Side-chain changes in a nanobody against a RimI-like acetylase

The starting design is a 118-residue nanobody modelled against the ribosomal protein S18 acetylase RimI-like enzyme of Comamonas sp. BIGb0124. Its CDR3 reaches the target's strands, while CDR2 and one face of the framework rest on nearby helices and loops. All structures here are computed, and the effect of each substitution is inferred from prediction rather than measured.

Target sequence: MQMMENSVNITIRPMAEADLGEVSRIQALAYGADFLEADAVIRQRWQVSPHTAWVACTEGRAEGYLVAYRSAWGCITSLHGAFEPEPAGDCLYVHDLALAPALAGHGVGRRLVARAWQAGVEAGCRLTALVCVQQAGAFWRRLGYETAVPADGAMQRLLQGYGDGACYMHRRLPQEHAGSPGVAGNGAPVQPVGDR

Starting nanobody: QVQLVESGGGLVQAGGSLRLSCVVSGSVFNKYATGWYRQAPGKQRELVAAISPEGSTYYVDSVKGRFTISKDNAKKTVYLQMNSLKPEDTADYFCNLGGGGYSGIDVWGQGTQVTVSS

Here is the predicted structure of the unmutated complex.
């Protein structure tokens, strides 16, 4: 059977240096001025963590991206801040996920996150975390992230830089390639949608 | 809680015009891009036009020069002015607030039908 309608062919691949201008373009399409980040910051983030950065492309052009790095639980990159990866860290910190409007409604955000989770597991991370801005919570909760209670005033101040209602969210990375052998589940109540 | 309500669809002859409206409830109107999308029977939903929080606009090639997206911040409303309509423009038209960071796509309206007769 032939697929005849206007299907969008979307591929996900590692971010390359040539994509950095497209990251800037996608930000300008997706965000208000407070969230637009300098080209130098975008480049620095890719330079220090190229293996945890991806683009979603259609017809050869990047129209979405995700950037992440290895970190420790509780560590937050400030808005407009440089990445400071922790090479032995146990937490994959997802800093930014953005889609140009052309990719809306095609499940691309979920696919980008799944790629990041796979890389985190392969690197030995057991956790993943992010700062969730207002209105984004439903997406991340559907992916099994839960809001963490702020650990201290320093974390609270960093969250305030992202705007009212921003929160730190986290989850365990999917179990398929992680975990100690023979570890029983944690014994805590299991939530059907957040446990894998 | 954010809701999007579309209006302004209807039946129009080819060559005619319609103006669609999308009213956005809530305080996030200017924090994310807003877009108009359409879905013809048996087809996937596709982008038609988008407007950034700063007012920059984007159009797909098939509507460029015929359609204009705009917004009124005081009314929290996004408009799609559709001129020189063609039968191929027949579809359900949906408003979306999304494509922003850390989430992607969150909120859709219920849609408004546009039918262009030859």
């Amino acid at each position: 059977m032939q697929m005849m309608e206007n299907s969008v062919n979307i591929t996900i691949r590692p971010m390359a240096e040539a994509d950095l201008g497209e990251v800037s373009r996608i930000q300008a399409l997706a965000y208000g001025a407070d969230f637009l980040e300098a080209d130098a910051v975008i480049r620095q983030r890719w330079q220090v963590s190229p293996h945890t950065a991806w683009v979603a492309c259609t017809e050869g052009r990047a129209e979405g991206y995700l950037v992440a790095y290895r970190s420790a639980w509780g560590c937050i990159t400030s808005l407009h801040g440089a990445f400071e990866p922790e090479p032995a860290g146990d937490c994959l910190y997802v800093h930014d996920l953005a889609l140009a409007p052309a990719l809306a409604g095609h499940g691309v955000g979920r696919r980008l996150v799944a790629r990041a989770w796979q890389a985190g597991v392969e690197a030995g991370c057991r956790l993943t975390a992010l700062v969730c801005v207002q209105q984004a919570g439903a997406f991340w909760r559907r992916l099994g992230y839960e809001t963490a209670v702020p650990a201290d005033g320093a974390m609270q101040r960093l969250l305030q830089g992202y705007g009212d209602g921003a929160c730190y969210m986290h989850r365990r990375l999917p179990q398929e390639h992680a975990g100690s052998p023979g570890v029983a589940g944690n014994g805590a109540p299991v939530q059907p949608v957040g446990d894998r | 809680q954010v809701q999007l309500v579309e209006s302004g669809g209807g039946l129009v002859q080819a060559g005619g015009s319609l103006r669609l409206s999308c009213v956005v409830s809530g305080s996030v109107f200017n924090k994310y891009a807003t877009g108009w999308y359409r879905q013809a029977p048996g087809k996937q939903r596709e982008l038609v036009a988008a407007i950034s929080p700063e007012g920059s606009t984007y159009y797909v090639d098939s509507v460029k020069g015929r359609f204009t997206i705009s917004k009124d911040n005081a009314k929290k409303t996004v408009y799609l002015q559709m001129n020189s309509l063609k039968p191929e423009d027949t579809a359900d038209y949906f408003c979306n607030l999304g494509g922003g960071g850390y989430s992607g796509i969150d909120v859709w309206g219920q849609g408004t039908q546009v039918t262009v007769s030859s």

Numbering runs sequentially along each chain, without an antibody scheme. In the binder's CDR3, the Gly101 backbone hydrogen-bonds to target Tyr31, and Tyr102 pairs its backbone with target Leu97 while lying against Val133 and Tyr162. In CDR2, Ser52, Pro53 and Glu54 cover the target stretch from Leu29 to Ala33. Binder Tyr37, Leu47, Ala50 and Trp108 gather around target Pro101, Ala102 and Ala104, and binder Val2 and Val28 meet target Gln135. Each variant is made from the best design so far, called the parent, and compared with it.

The first variant carries Ser56→Ile in CDR2, and the complex is predicted to hold about as well as before. Binder Ser56 has no lasting contact with the target, and isoleucine only grazes target Ala28. Hydrogen bonds appear from binder Gly101 to target Leu97 and from binder Tyr102 to target Glu37, but they bring no net benefit. The starting design remains the parent.

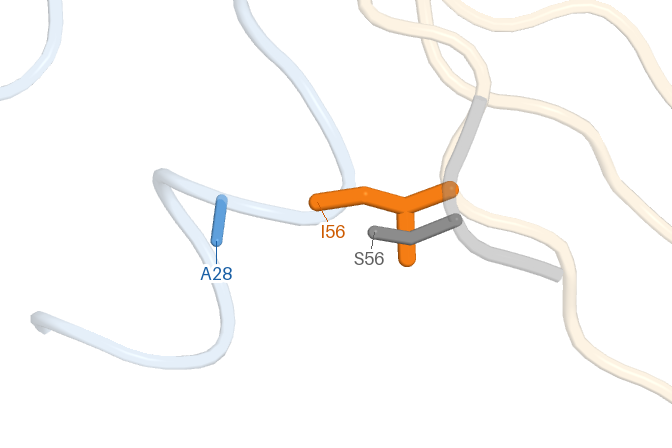
Ser56→Ile beside target Ala28, with the old side chain in gray, the new one in orange and the target in blue. These views use one predicted model apiece and draw its polar contacts as dashes; the text follows the consensus of the predictions, so the two can differ.

The bottom line on Ser56→Thr is improved predicted binding. Like serine, threonine makes no persistent contact with the target, so the contacts do not explain the gain. It keeps the hydroxyl and adds a branch that favors an extended backbone, which might steady this end of CDR2. This variant becomes the parent.

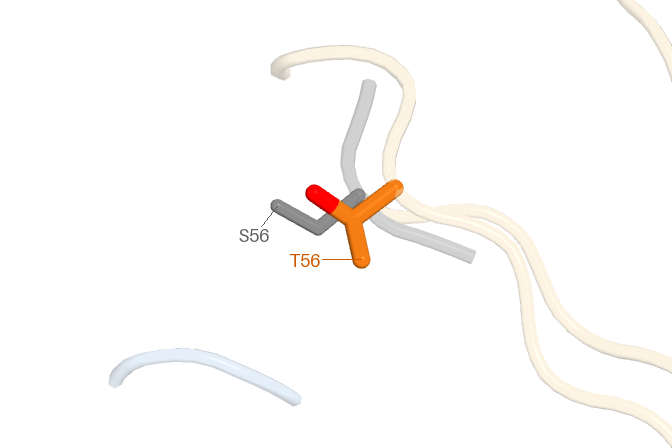
Ser56→Thr, with no target residue near enough to be drawn.

The binder with Ala50→Ile is expected to bind far less avidly than the parent. Binder Ala50, at the start of CDR2, sets its methyl group against target Pro101, and with isoleucine the nanobody can no longer be placed reliably on the target. A likely reading is that the proline ring sits too close to this surface to admit a larger, branched side chain. Ala50 stays.

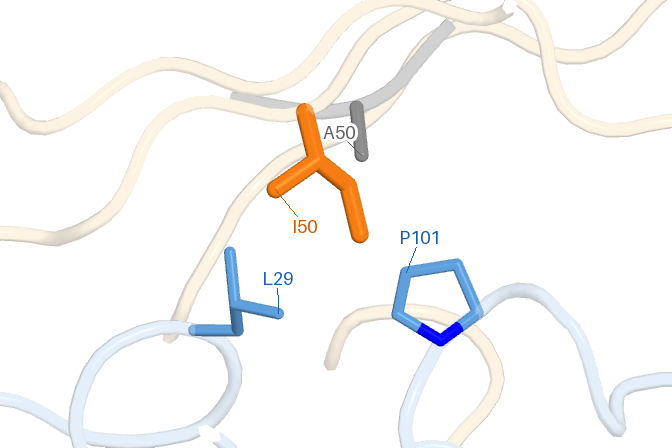
Ala50→Ile with target Leu29 and Pro101.

Owing to Tyr32→Gly in CDR1, the modelled complex strengthens. The binder's tyrosine lies against target Tyr31, whereas glycine only brushes target Ala30. Binder Val2 and Val28 let go of target Gln135, and binder Ala33 loses a backbone hydrogen bond to target Ala30. In exchange, binder Lys31 meets target Gln134, the binder Gly101 backbone bonds to target Trp140, and binder Tyr102 bonds to target His95. Removing the ring may give the neighboring loops freedom to settle differently. Gly32 joins Thr56 in the parent.

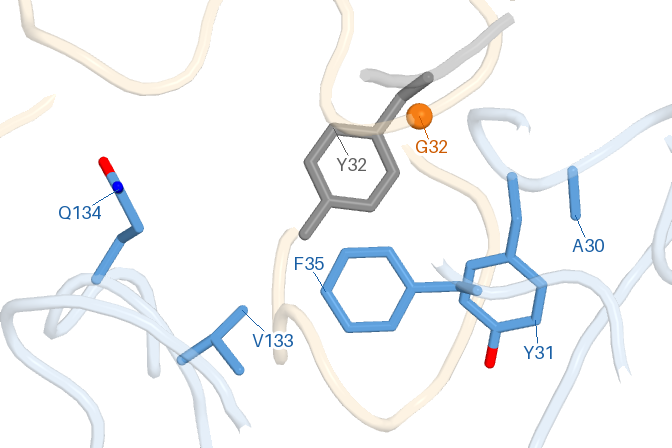
Tyr32→Gly with target Ala30, Tyr31, Phe35, Val133 and Gln134.

For Lys31→Asn/Gly99→Arg, the upshot is much poorer predicted binding. In the parent, binder Lys31 leans on target Gln134, and binder Gly99 in CDR3 makes a backbone-to-backbone hydrogen bond with target Leu99. The variant has no dependable docked arrangement from which to read new contacts. Arginine could well be too bulky where two backbones meet, but its effect cannot be separated from that of the asparagine. Neither is kept.

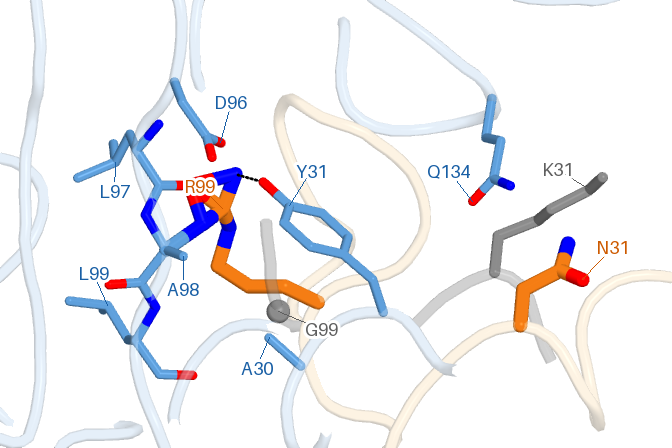
Lys31→Asn/Gly99→Arg with target Ala30, Tyr31, Asp96 through Leu99, and Gln134.

With Gly32→Phe, the binder is predicted to hold the target less tightly than the parent does. Where glycine hardly reaches target Ala30, the ring settles against target Tyr31 and Phe35. Binder Lys31 moves from target Gln134 to target Gly32 and Phe35, and binder Val2 regains target Gln135. CDR3, however, loses the Gly101 bond to target Trp140 and the Tyr102 contact with target Tyr31. An aromatic ring here seems to compete with CDR3 for the same part of the target, and the parent keeps its glycine.

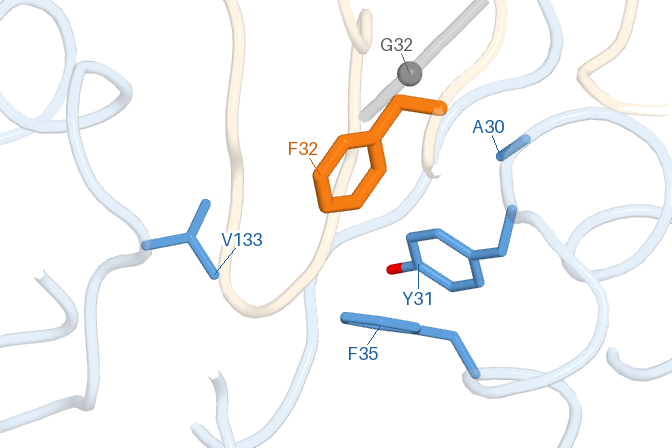
Gly32→Phe with target Ala30, Tyr31, Phe35 and Val133.

As a result of Glu54→Trp, the computed complex weakens sharply. Binder Glu54 in CDR2 rests on target Ala33 and hydrogen-bonds to its backbone, while the tryptophan variant finds no convincing placement. An indole cannot accept a hydrogen bond as a carboxylate does, and its bulk may also be hard to fit at this edge. Glu54 is retained.

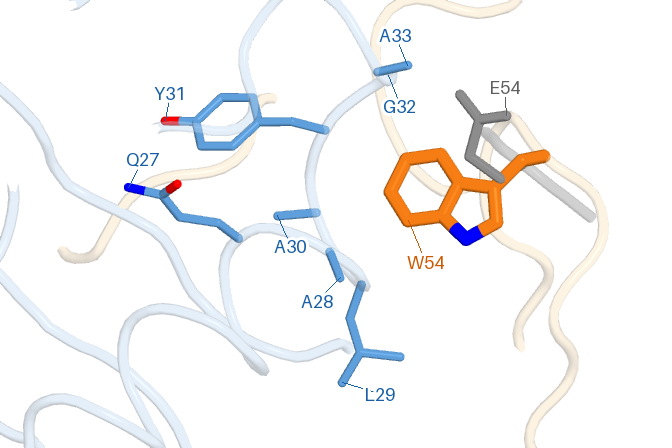
Glu54→Trp laid onto the parent's pose, with target Gln27 through Ala33.

The net result of Ser27→Phe/Asp106→Glu is poorer predicted binding. In CDR1, position 27 trades a faint touch on target Gln134 for packing against Gln135, which binder Ile105 also reaches. In CDR3, position 106 leaves target Phe139 and hydrogen-bonds to the backbone of target Gly105. Meanwhile binder Lys31 parts from target Gln134, binder Gly101 from target Trp140, and binder Tyr102 from target Phe35. The new peripheral contacts apparently fail to offset these losses, though neither substitution can be blamed alone. The parent is unchanged.

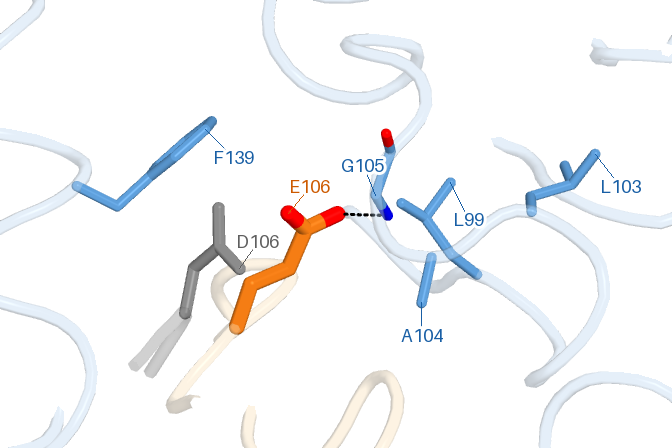
Asp106→Glu with target Leu99, Leu103, Ala104, Gly105 and Phe139.

The binder with Gly101→Pro is expected to bind much less avidly than the parent. The backbone of binder Gly101 hydrogen-bonds to target Tyr31, Trp140 and Leu97, and with proline the binding geometry becomes uncertain. Proline has no amide hydrogen to donate, restricts the backbone and adds a ring, any of which could spoil so close an approach to the target strand. The substitution is dropped.

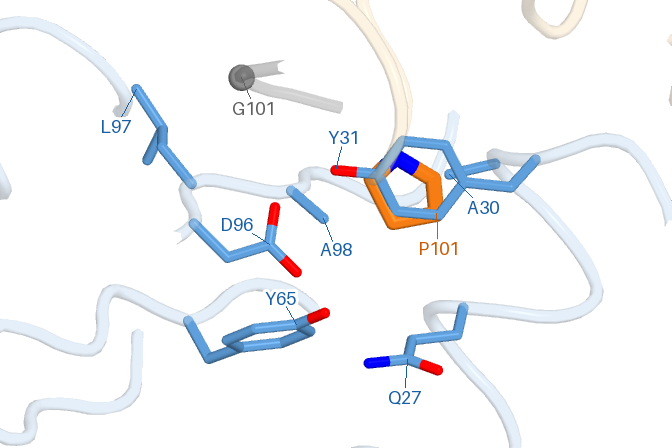
Gly101→Pro laid onto the parent's pose, with target Gln27, Ala30, Tyr31, Tyr65 and Asp96 through Ala98.

Owing to Ala33→Val/Gly99→Trp, the modelled complex weakens greatly. Binder Ala33 only skims target Leu29, Ala30 and Pro101, and valine presses more firmly on the first two. Tryptophan reaches target Val133, but the backbone bond from binder position 99 to target Leu99 is gone, as is the contact of binder Lys31 with target Gln134. Added hydrophobic surface seems a poor exchange for backbone pairing, although the valine may share responsibility. Neither substitution is carried forward.

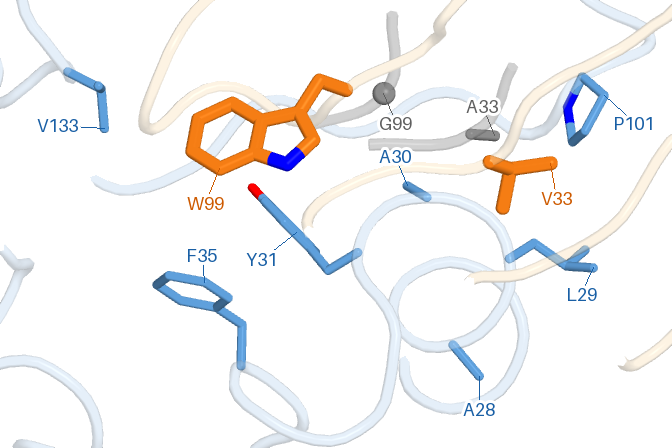
Ala33→Val/Gly99→Trp with target Ala28 through Tyr31, Phe35, Pro101 and Val133.

The bottom line on Glu54→Asp is weaker predicted binding. Aspartate keeps the charge but is one methylene shorter, and it loses both the hydrogen bond and the packing with target Ala33. Elsewhere, binder Ala33 regains its backbone bond to target Ala30, while binder Tyr102 loses its bond to target His95. This suggests that position 54 needs glutamate's reach and that charge alone is not enough. The parent keeps Glu54.

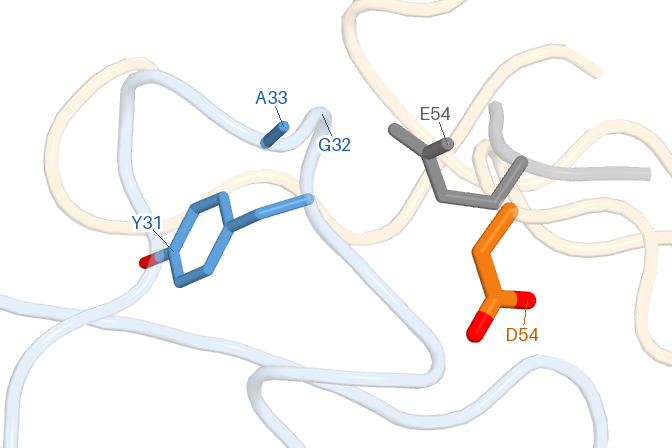
Glu54→Asp with target Tyr31, Gly32 and Ala33.

A binder carrying Gly32→Ile is predicted to bind less avidly than the parent. Isoleucine, like glycine, makes only glancing contact with target Ala30. Binder Lys31 gains a backbone bond to target Gly32, and binder Ala33 both bonds to and rests against target Ala30, so the contacts do not account for the decline. One possibility is that CDR1 prefers a backbone shape that glycine adopts more easily. Isoleucine is not kept.

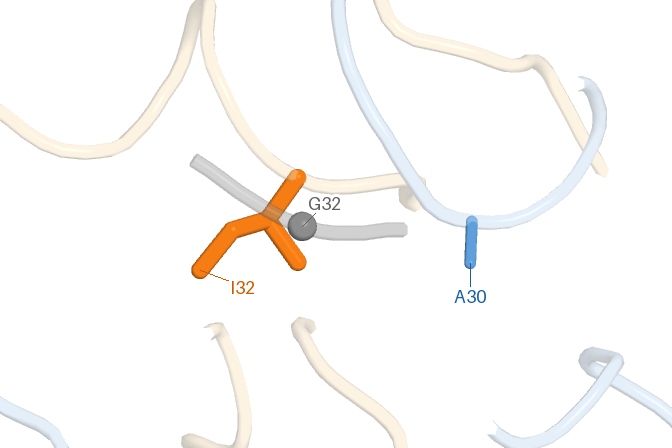
Gly32→Ile beside target Ala30.

With Gly32→Thr, the computed complex weakens. Threonine turns the light touch on target Ala30 into a hydrogen bond to its backbone, but binder Lys31 loses target Gln134, binder Gly101 loses target Trp140, and binder Tyr102 loses target Val133. Aromatic, aliphatic and polar residues all trail glycine at binder position 32, which points to a need for space or flexibility there. Glycine stays.

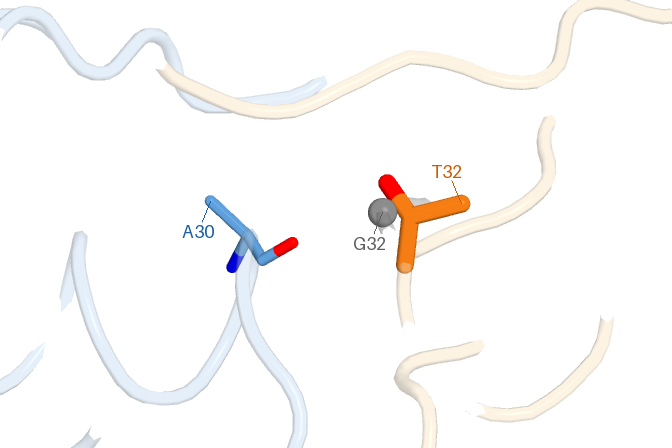
Gly32→Thr beside target Ala30.

For Lys31→Leu/Ser103→Ile, the upshot is greatly improved predicted binding. Where lysine meets target Gln134, leucine lies against target Phe35 and pairs its backbone with target Gly32. Binder Ser103 only skirts target Cys132, Val133, Ala136 and Gly137, whereas isoleucine sits against target Tyr31. The nanobody shifts on the target, bringing binder Val28 onto target Val133. Binder Tyr102 leaves target His95 and Asp96, reaches target Val131, and hydrogen-bonds through its backbone to target Tyr31. Both new side chains are aliphatic and plausibly suit the aromatic rings they cover, but the gain can be assigned only to the pair. This variant becomes the parent.

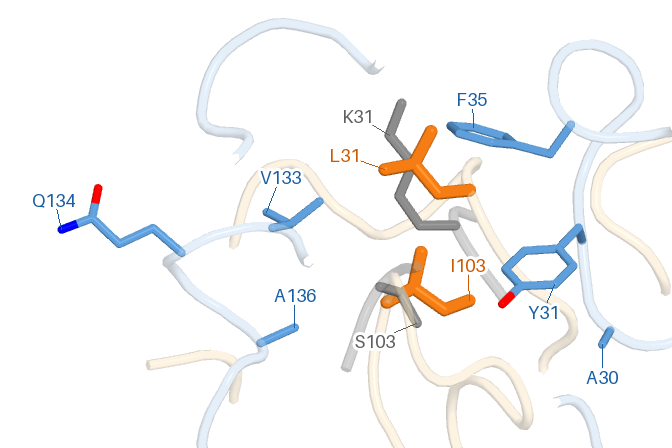
Lys31→Leu/Ser103→Ile with target Ala30, Tyr31, Phe35, Val133, Gln134 and Ala136.

The binder with Val28→Ile/Asp106→Val is expected to bind far less avidly than this parent. Binder Val28 contacts target Val133 and binder Asp106 hydrogen-bonds to the backbone of target Gly105, but the variant yields no trustworthy model of the complex. A valine side chain cannot make that bond, and isoleucine may crowd target Val133. Either or both could be the cause, and both are set aside.

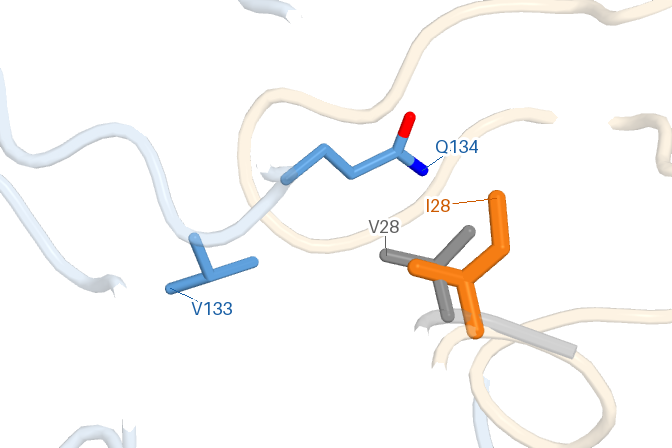
Val28→Ile with target Val133 and Gln134.

Owing to Ala33→Ile/Gly101→Val, the modelled complex weakens greatly. Binder position 33 exchanges its backbone bond to target Ala30 for packing against target Leu29 and Pro101. Binder Val101 keeps the bonds to target Tyr31 and Leu97 and presses on Leu97 and Trp140, but no longer hydrogen-bonds to Trp140. Binder Leu31 also loses its bond to target Gly32, and binder Tyr102 loses its bond to target Tyr31 and its contact with Val131. Together, the larger side chains may prop the loops away from their hydrogen-bond partners. Neither is kept.

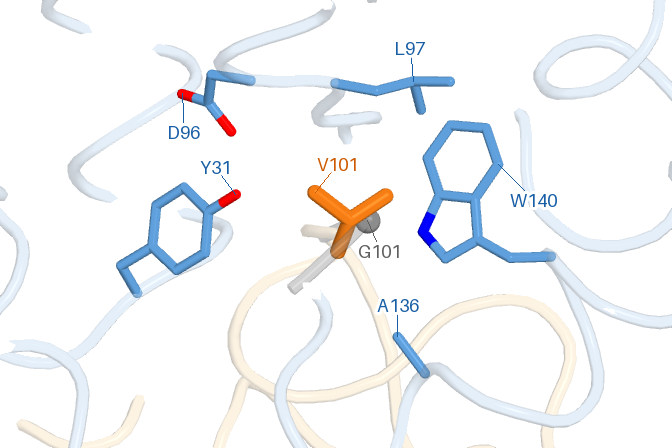
Gly101→Val with target Tyr31, Asp96, Leu97, Ala136 and Trp140.

The best design overall carries Lys31→Leu/Tyr32→Gly/Ser56→Thr/Ser103→Ile. It is predicted to bind far better than the starting design, and its interface is modelled with confidence.

Final nanobody: QVQLVESGGGLVQAGGSLRLSCVVSGSVFNLGATGWYRQAPGKQRELVAAISPEGTTYYVDSVKGRFTISKDNAKKTVYLQMNSLKPEDTADYFCNLGGGGYIGIDVWGQGTQVTVSS

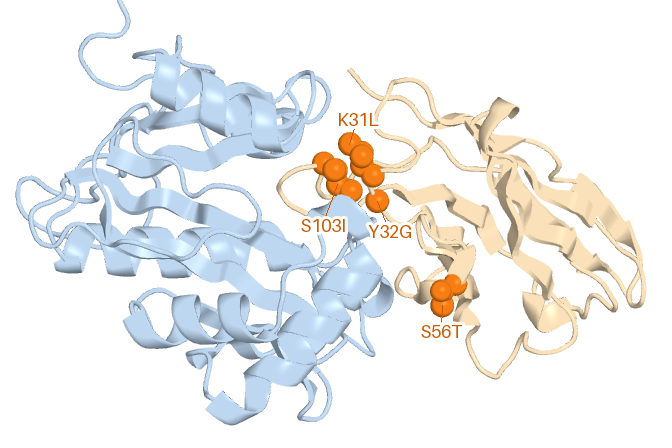
The whole final complex, with the target in pale blue, the binder in pale orange and the side chains that differ from the start as orange spheres.

Against this target, the predictions favor a CDR3 that brings its backbone right up to a strand. Binder Gly99 and Gly101 pair with target Leu99 and Leu97, and Gly101 also bonds to target Tyr31 and Trp140. Beside them, the aromatic ring of binder Tyr102 lies among target Tyr31, Phe35, Val131, Cys132, Val133 and Tyr162, while binder Ile105 covers target Leu97, Leu99 and Phe139. Aliphatic residues at binder positions 31 and 103, tested together, are favored against target Phe35 and Tyr31.

Around that core, the predictions favor glycine at binder position 32, a small alanine at 50 facing target Pro101, and glutamate at 54 to reach the backbone of target Ala33. Threonine is preferred at 56, although it makes no steady contact. Binder Val28, Ala33, Gly99 and Asp106 look worth keeping, but each is changed only alongside another substitution. The things to avoid are bulk at the small, close-fitting positions, a shorter or aromatic residue at 54, and hydrophobic contact gained at the expense of the CDR3 glycines' backbone hydrogen bonds.